Mutating an antibody Fv against an SCR-like protein from Trifolieae

The target was an SCR-like protein from Trifolieae: MQKDDLINFCHQNMTLSGQCHESPSSKLHMDQSTFPLVTCFDVFNAKYGASAMTQKCTCQNLPQNKHICSCCINCVYTDGKSRC

The starting Fv, numbered sequentially along each chain, was: VH: QVQLVQSGAEVKKPGSSVKVSCKASGGTSRAVATSWVRQAPGQGLEWMGRIGTKKGETNYAQKFQGRVTITADKSTSTAYMELSSLRSEDTAVYYCARWELIFTGGYVFIVMNVWGQGTAVTVSS VL: DIQMTQSPSSLSASVGDRVTITCRASQSISYNLSWYQQKPGKAPKLLIYAASNLQSGVPSRFSGSGSGTDFTLTITSLQPEDFATYYCQQQTSNSLTFGQGTKVEIK

Co-folded model of the target and the binder:
């Protein structure tokens, strides 16, 4: 395993309509999309697949009834510039 | 491409129940939920409820709360809608429709883009 | 519930005409509006999502605009195959609603 593989997780964002939904079972932070049937983790897994090893997802409300999902994924799926 | 195939037409008596099936074929990694929408003859579209793909959470339109039950069987990729205490006003075509994630330039949309062919249900004496 | 009101309820137009259908929400739904086309005996077909995004495979003569409470579907050069009923639909809550529909008849 190369040393860079251990630090090669990068921030990636995706924007959705609606507001973040707080999960009743979560104790750390909101990670649920405004479509209450999916989480930010689910959105990233659907986009990038399991190989991206999605982790540390957060949800932040934006103006105009939008929100942003931010997760750490393998940098090969990103521009590589915003390390986690 | 995902296809939704529904069960065949039904003729029912008032007071009975009907259960319509909706089988999905094709890749589903982007699937979020399945909705049921009905349309009475000459009328518009009316949303009845939905079931989430991952956890099976249901959400029903208030008009149908207490009469509609939506379920799914993941092993067969089939969703079901059961409507009880049928009345003549329930005569309609019943559609299933799938909600999917669409990814465009860093944006994500959740859209109802795949529809079944419809199941005609006639309620008559 | 959020009520969706379409205007007009029906219209008649010639091939080549520009057709405009409006949809008004009873409260702000931001950009969370879809447009569907339904031909007789067929399931609805998604045309526009998130107010202005054209679904794959839909002809470019269809376009959508608006935000908040007022939305418009435009067909810039009506074709014979555009004879159909058009529905708007909001998706911002657990209670989804459709407009009552606009029937487009071609002379």
């Amino acid at each position: 395993m190369q040393k860079d593989d251990l630090i090669n997780f990068c921030h990636q964002n995706m924007t959705l309509s609606g507001q973040c939904h707080e999960s009743p079972s979560s104790k750390l932070h909101m990670d649920q999309s405004t479509f209450p049937l999916v989480t930010c983790f689910d959105v990233f897994n659907a986009k990038y697949g399991a190989s991206a090893m999605t982790q540390k997802c957060t949800c932040q409300n934006l103006p105009q009834n939008k929100h942003i999902c931010s997760c750490c994924i393998n940098c090969v799926y990103t521009d590589g510039k915003s390390r986690c | 491409q995902v296809q939704l195939v529904q069960s065949g037409a039904e003729v029912k008596k008032p007071g009975s129940s009907v259960k319509v099936s909706c089988k999905a074929s094709g890749g589903t990694s982007r699937a979020v939920a399945t909705s049921w929408v009905r349309q009475a003859p000459g009328q518009g579209l009316e949303w009845m409820g939905r079931i989430g793909t991952k956890k099976g959470e249901t959400n029903y339109a208030q008009k149908f709360q207490g009469r509609v039950t939506i379920t799914a069987d993941k092993s067969t990729s089939t969703a079901y809608m059961e409507l009880s205490s049928l009345r003549s006003e329930d005569t309609a075509v019943y559609y299933c429709a799938r909600w999917e994630l669409i990814f465009t330039g860093g944006y994500v949309f959740i859209v109802m883009n795949v529809w079944g062919q419809g199941t005609a249900v006639t309620v008559s004496s | 519930d959020i009520q969706m009101t379409q205007s007009p309820s029906s219209l008649s137009a010639s091939v080549g005409d520009r057709v405009t259908i409006t949809c008004r929400a009873s409260q702000s739904i931001s950009y969370n509006l879809s447009w569907y086309q339904q031909k007789p005996g067929k399931a609805p077909k998604l045309l526009i999502y998130a107010a202005s995004n054209l679904q794959s495979g839909v002809p470019s003569r269809f376009s959508g605009s608006g935000s908040g409470t007022d939305f418009t579907l435009t067909i810039t050069s009506l074709q014979p195959e555009d004879f159909a009923t058009y529905y708007c639909q909001q998706q911002t809550s657990n209670s989804l609603t459709f407009g009552q529909g606009t029937k487009v008849e071609i002379k």

All structures and outcomes here were computed, and none was measured experimentally.

VH V32N + VH K54L + VL S30G ranked worse than the starting design. VH V32 had rested against target V38, and VH K54 against target D42. The candidate could not be placed reliably, but losing a hydrophobic contact or a positive charge beside an acid may have contributed.

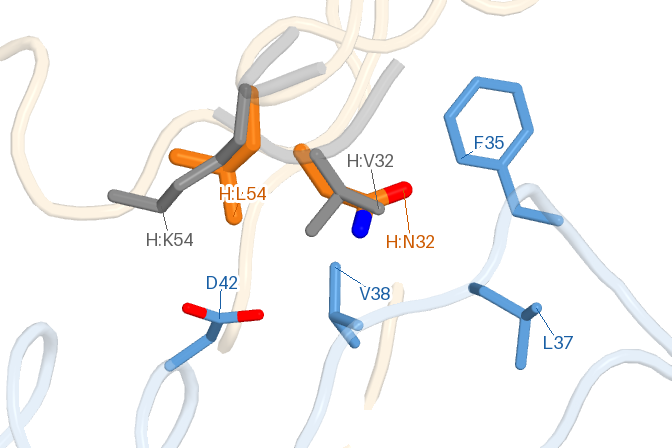
VH V32N + VH K54L near target F35, V38 and D42, with old side chains gray, new ones orange and target residues blue. Here and below, any dashes link polar atoms that lie close in one sampled model; the text follows the consensus of the predictions, so the two can differ.

VH R30T + VH Y107G + VL T92I left predicted binding about unchanged and was not kept. Without its ring, VH 107 only grazed target T15, and VH G106 lost its backbone hydrogen bond there. A new hydrogen bond from VH R50 to the target T34 backbone may have compensated.

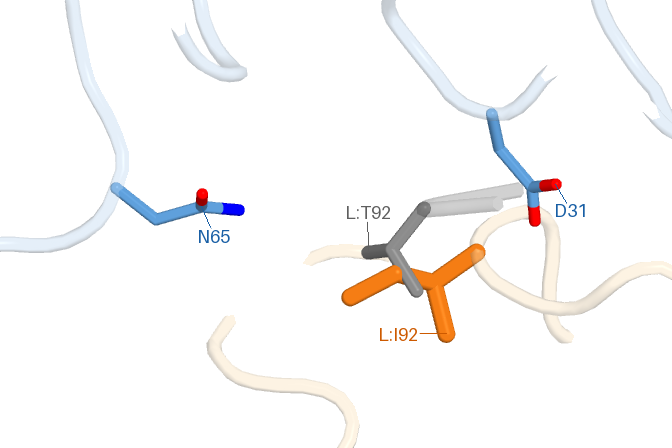
VL T92I beside target D31 and N65.

VH V108P + VL S30H + VL Y31F was expected to hurt. VH V108 had nestled among target M14, L16 and V43 while pairing with the T15 backbone. Proline, which lacks a backbone NH, met target L16 and L28 in a shifted pose, and neither VH 106 nor VH 108 remained bonded to target T15.

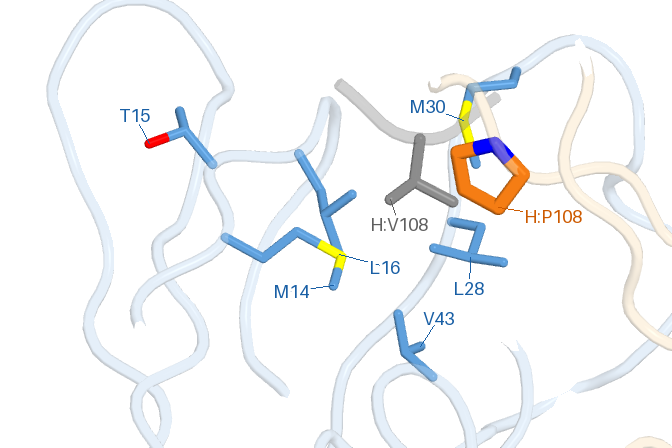
VH V108P with target M14, T15, L16, L28 and V43.

With VH W99M + VH V108Y + VH I110V, predicted binding was reduced. The tyrosine kept target L16 and reached V38, but gave up M14, V43 and the backbone bond to T15. Its ring was probably too bulky for the space valine had filled.

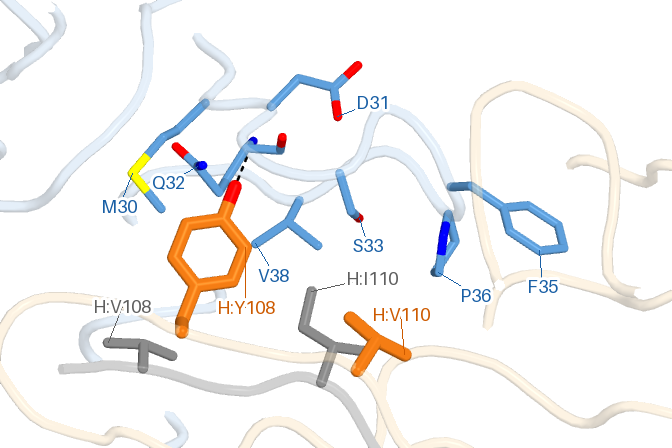
VH V108Y + VH I110V near target F35 and V38, with the old binder laid onto the new pose.

VH R50W + VH G106N + VL N32M was predicted to be harmless, but was not adopted. In a shifted pose, the tryptophan covered target P36 as well as F35, and VH N106 retained the backbone bond to target T15. VL 32 traded its hydrogen bond to target S17 for packing, so gains and losses may have cancelled.

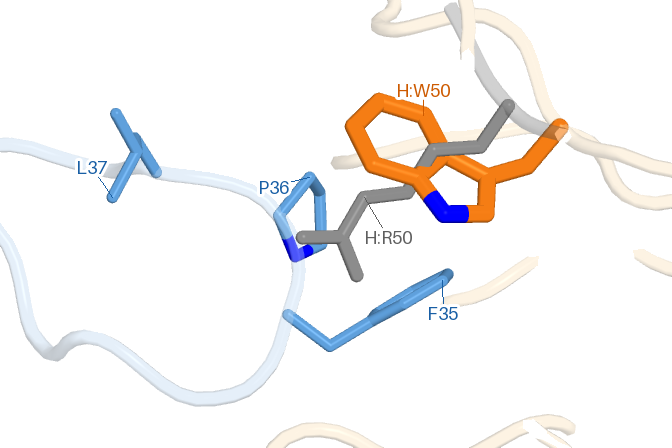
VH R50W beside target F35, P36 and L37.

VH K54G + VH E57T + VH I110L ranked far worse. Glycine removed the side chain that had lain against target D42, whereas the other two positions had made only light contact. That cast suspicion on VH K54G, although no dependable model of the complex emerged to support it.

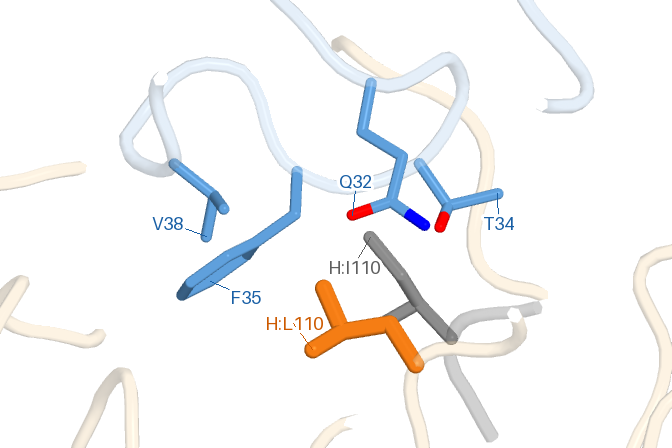
VH I110L near target T34, F35 and V38.

VH R50E + VH G106L + VL S30Y greatly improved predicted binding and became the best design so far. VH L106 kept the backbone bond to target T15 and added packing against Q12 and M14, which glycine had no side chain to supply. VL Y30 turned a glancing approach to target Q64 and N65 into close contact, while VH 50 stayed against target F35. Both larger side chains plausibly helped by covering more surface, though neither was tested alone.

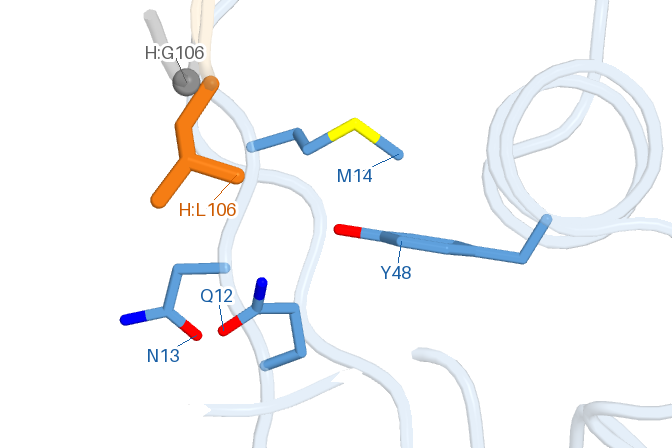
VH G106L with target Q12, N13, M14 and Y48.

Adding VH E57K + VH Y107E + VL T92Y was predicted to be helpful, and all three mutations were carried forward. VL 92, previously without a lasting contact, now laid a ring against target N65, to which VL N32 also gained a hydrogen bond. VH 57 remained on target L37. The gains may have outweighed a looser contact between VH 107 and target T15 and the loss of VL Q91 packing against target F35.

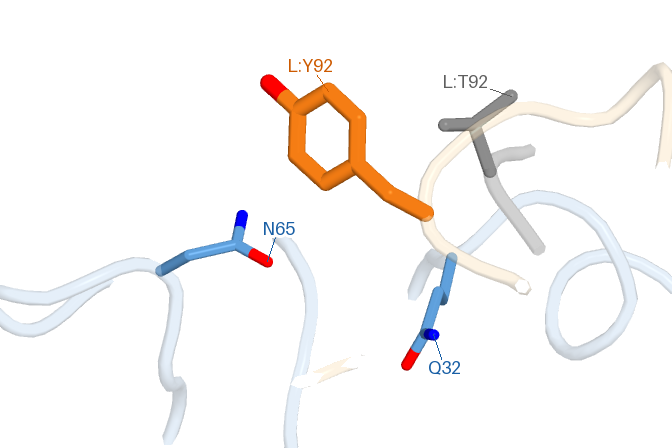
VL T92Y beside target Q32 and N65.

VH W99L + VL S93H ranked about level with the best design so far and was set aside. VH 99 moved from target T34 to F35, and the histidine only skimmed target S33 and T34. VL N32 lost its hydrogen bond to target N65 at no evident net cost.

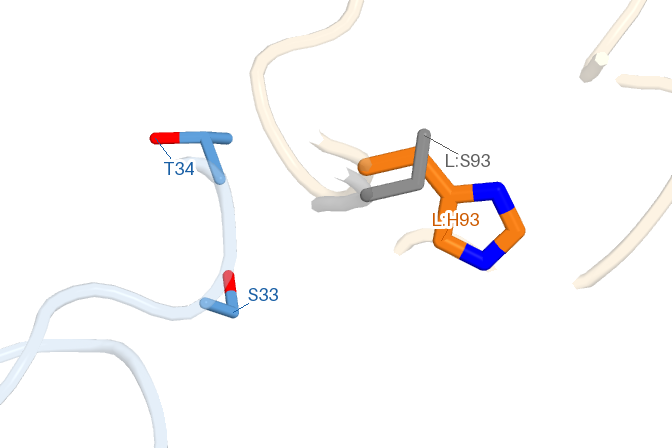
VL S93H next to target S33 and T34.

VH F103V + VH L106H was expected to hurt badly. VH F103 had spanned target M14, V43, A46 and K47, but valine reached only K47. The histidine made hydrogen bonds to the target backbone but lost leucine's packing against Q12 and M14. The pose shifted, and VH V108 let go of target M14 and T15. New polar contacts apparently could not replace the hydrophobic ones.

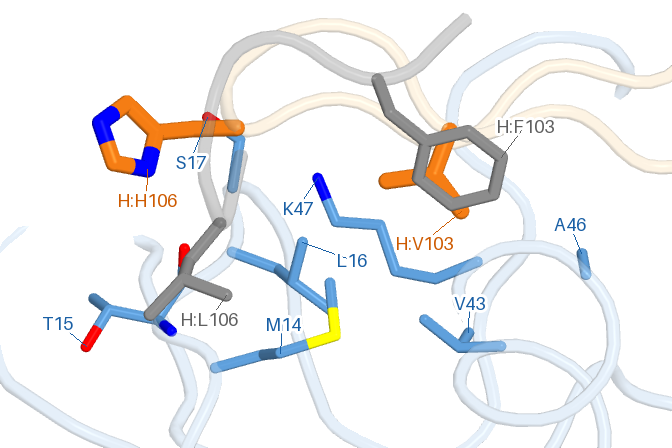
VH F103V + VH L106H with target M14, T15, S17, V43 and K47.

Predicted binding was reduced by VH E107A + VL N94R. Alanine lost a faint contact with target K66, while VL 94 went from brushing target S33 to brushing Q32 and F35. A weak charge attraction may have gone with the glutamate, but such marginal contacts did not clearly explain the result.

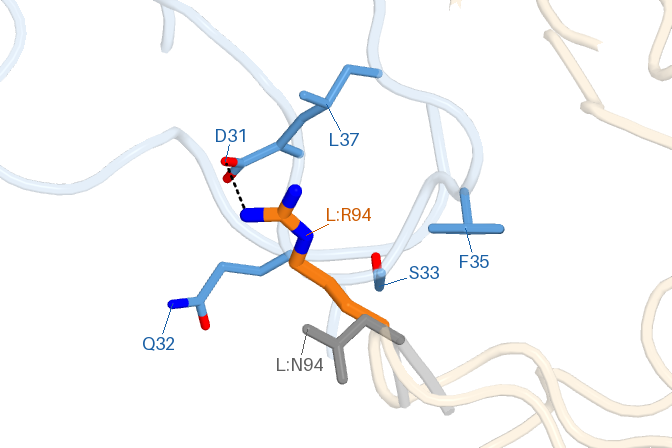
VL N94R near target Q32, S33 and F35.

VH L106G + VH V108S + VL N32A was predicted to be very harmful. The mutations stripped away hydrophobic side chains around target M14, along with the amide that had bonded to target N65. The resulting pose was uncertain, so lost packing was only a likely explanation.

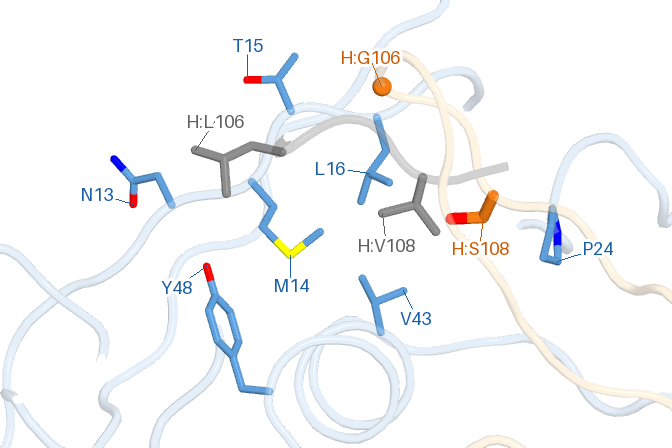
VH L106G + VH V108S with target M14, T15, L16 and V43.

VH L106D + VL N32V ranked far worse. Aspartate preserved the backbone bond to target T15 but not the packing against Q12 and M14, and valine could not hydrogen-bond to target N65. A carboxylate is costly to bury beside methionine, which may account for part of the drop.

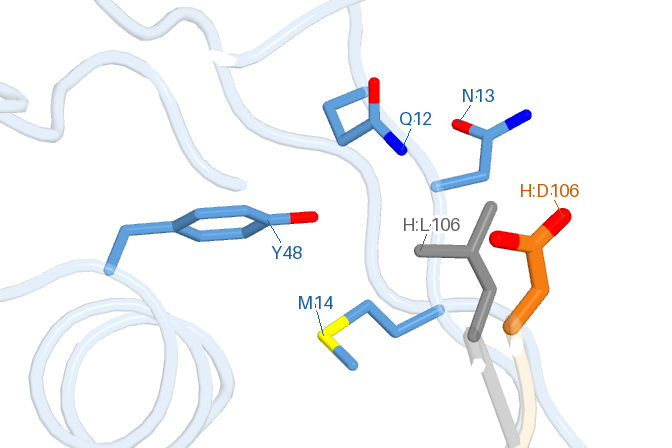
VH L106D beside target Q12, M14 and Y48.

With VH L106E + VH V108S + VL Y30F, predicted binding was sharply reduced. No trustworthy pose was found. Putting a charge and a hydroxyl where leucine and valine had met target M14 seemed the likelier cause, though removing the VL tyrosine's hydroxyl could also have mattered.

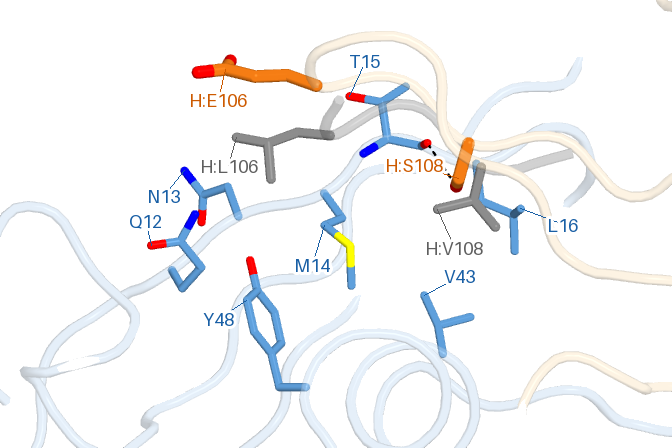
VH L106E + VH V108S near target Q12, M14, L16 and V43.

VH E50W + VH I51H + VH F103M was expected to hurt. Methionine held on to target A46 and K47 but not M14 or V43, and VH L106 also left target M14 as the pose moved, although the tryptophan gained packing against target F35. A flexible chain appeared to be an incomplete substitute for the ring. VH H51 made no stable target contact but might have disturbed the Fv itself.

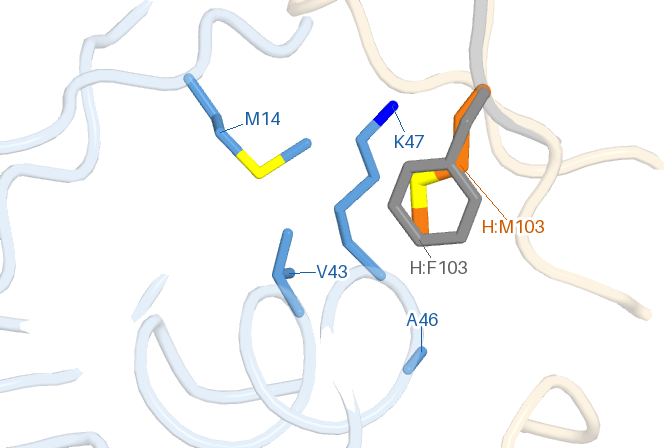
VH F103M with target M14, V43, A46 and K47.

The candidate with VH F103Q + VL Y30F + VL Q91L ranked far worse. It could not be positioned with confidence, leaving its contacts unknown. A polar amide was probably a poor match for the largely nonpolar patch that VH F103 had covered, though the VL mutations may have shared the blame.

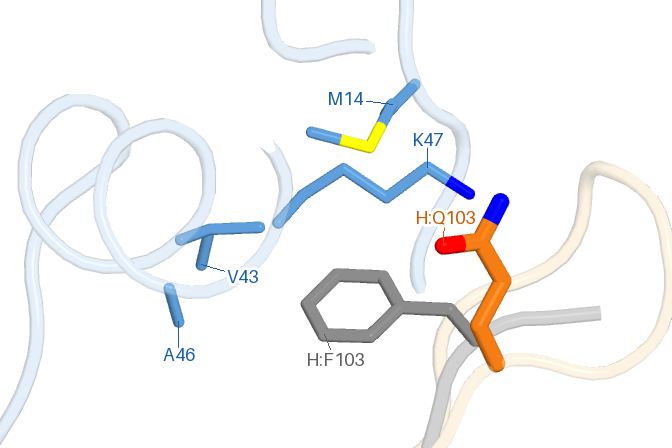
VH F103Q laid onto the earlier design's pose, with target M14, V43, A46 and K47.

VH K55Y + VH T104L was expected to help and became the best design so far. The lysine had only grazed target T39. In a shifted pose, tyrosine settled against target P24, T39 and D42 and hydrogen-bonded to D42. VH 104 had no persistent target contact before or after, so the tyrosine was the more plausible contributor, although an effect of leucine on loop shape remained possible.

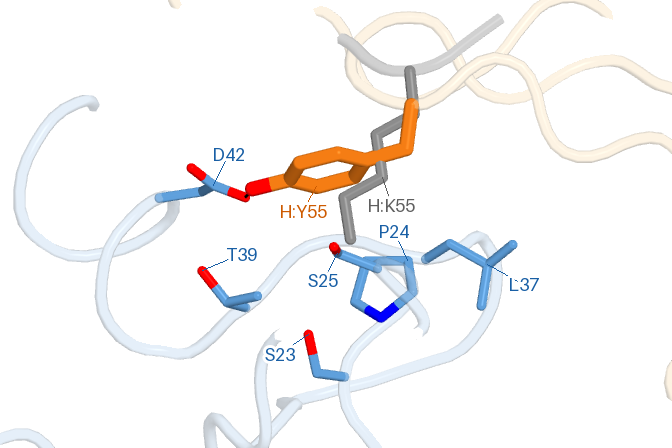
VH K55Y with target P24, T39 and D42.

VH R30I + VH I110N + VL Y30Q greatly reduced predicted binding. Glutamine stayed against target Q64 and bonded to its backbone, but lost the tyrosine's contact with target N65. VH 110 also lost its light touch on target F35. These losses, or a disturbed loop, seemingly outweighed VH I30 packing against target A46 and a new salt bridge from VH K54 to target D42.

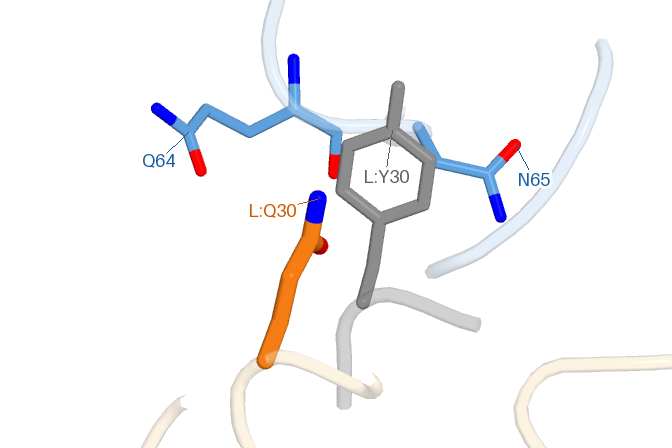
VL Y30Q beside target Q64 and N65.

The best design overall carried VH R50E + VH K55Y + VH E57K + VH T104L + VH G106L + VH Y107E + VL S30Y + VL T92Y. It ranked far better than the start and had a confidently modelled interface. Its sequence was: VH: QVQLVQSGAEVKKPGSSVKVSCKASGGTSRAVATSWVRQAPGQGLEWMGEIGTKYGKTNYAQKFQGRVTITADKSTSTAYMELSSLRSEDTAVYYCARWELIFLGLEVFIVMNVWGQGTAVTVSS VL: DIQMTQSPSSLSASVGDRVTITCRASQSIYYNLSWYQQKPGKAPKLLIYAASNLQSGVPSRFSGSGSGTDFTLTITSLQPEDFATYYCQQQYSNSLTFGQGTKVEIK

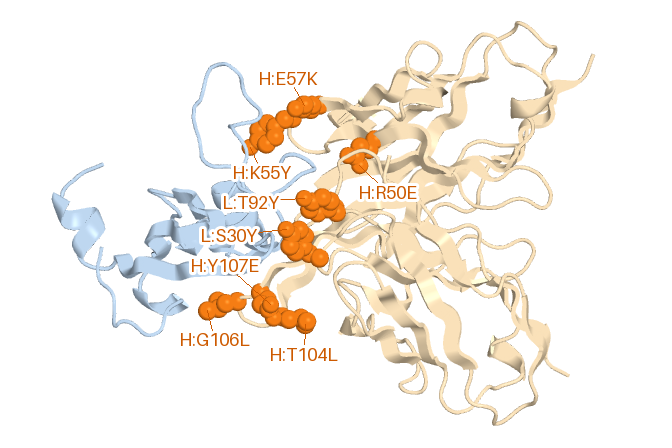
The whole final complex, with the target pale blue, the binder pale orange and side chains that differ from the start as orange spheres.

For this target, the predictions favored a hydrophobic CDR-H3 gathered around target M14. That meant an aromatic ring at VH 103 against the helix bearing target V43, A46 and K47, leucine at VH 106, and a compact valine at VH 108, with the latter two pairing their backbones with target T15. Around this core, they favored tyrosines at VH 55, against target P24, T39 and D42, and at VL 30 and VL 92, against the target's Q64 and N65 loop. VH V32 on target V38, VH K54 on target D42, and the VL N32 hydrogen bonds to target S17 and N65 offered further support.

Because mutations always came in groups, individual preferences were inferences. The predictions argued most consistently against smaller or polar residues at VH 103, acids in place of leucine at VH 106, and proline, serine or a bulky ring at VH 108.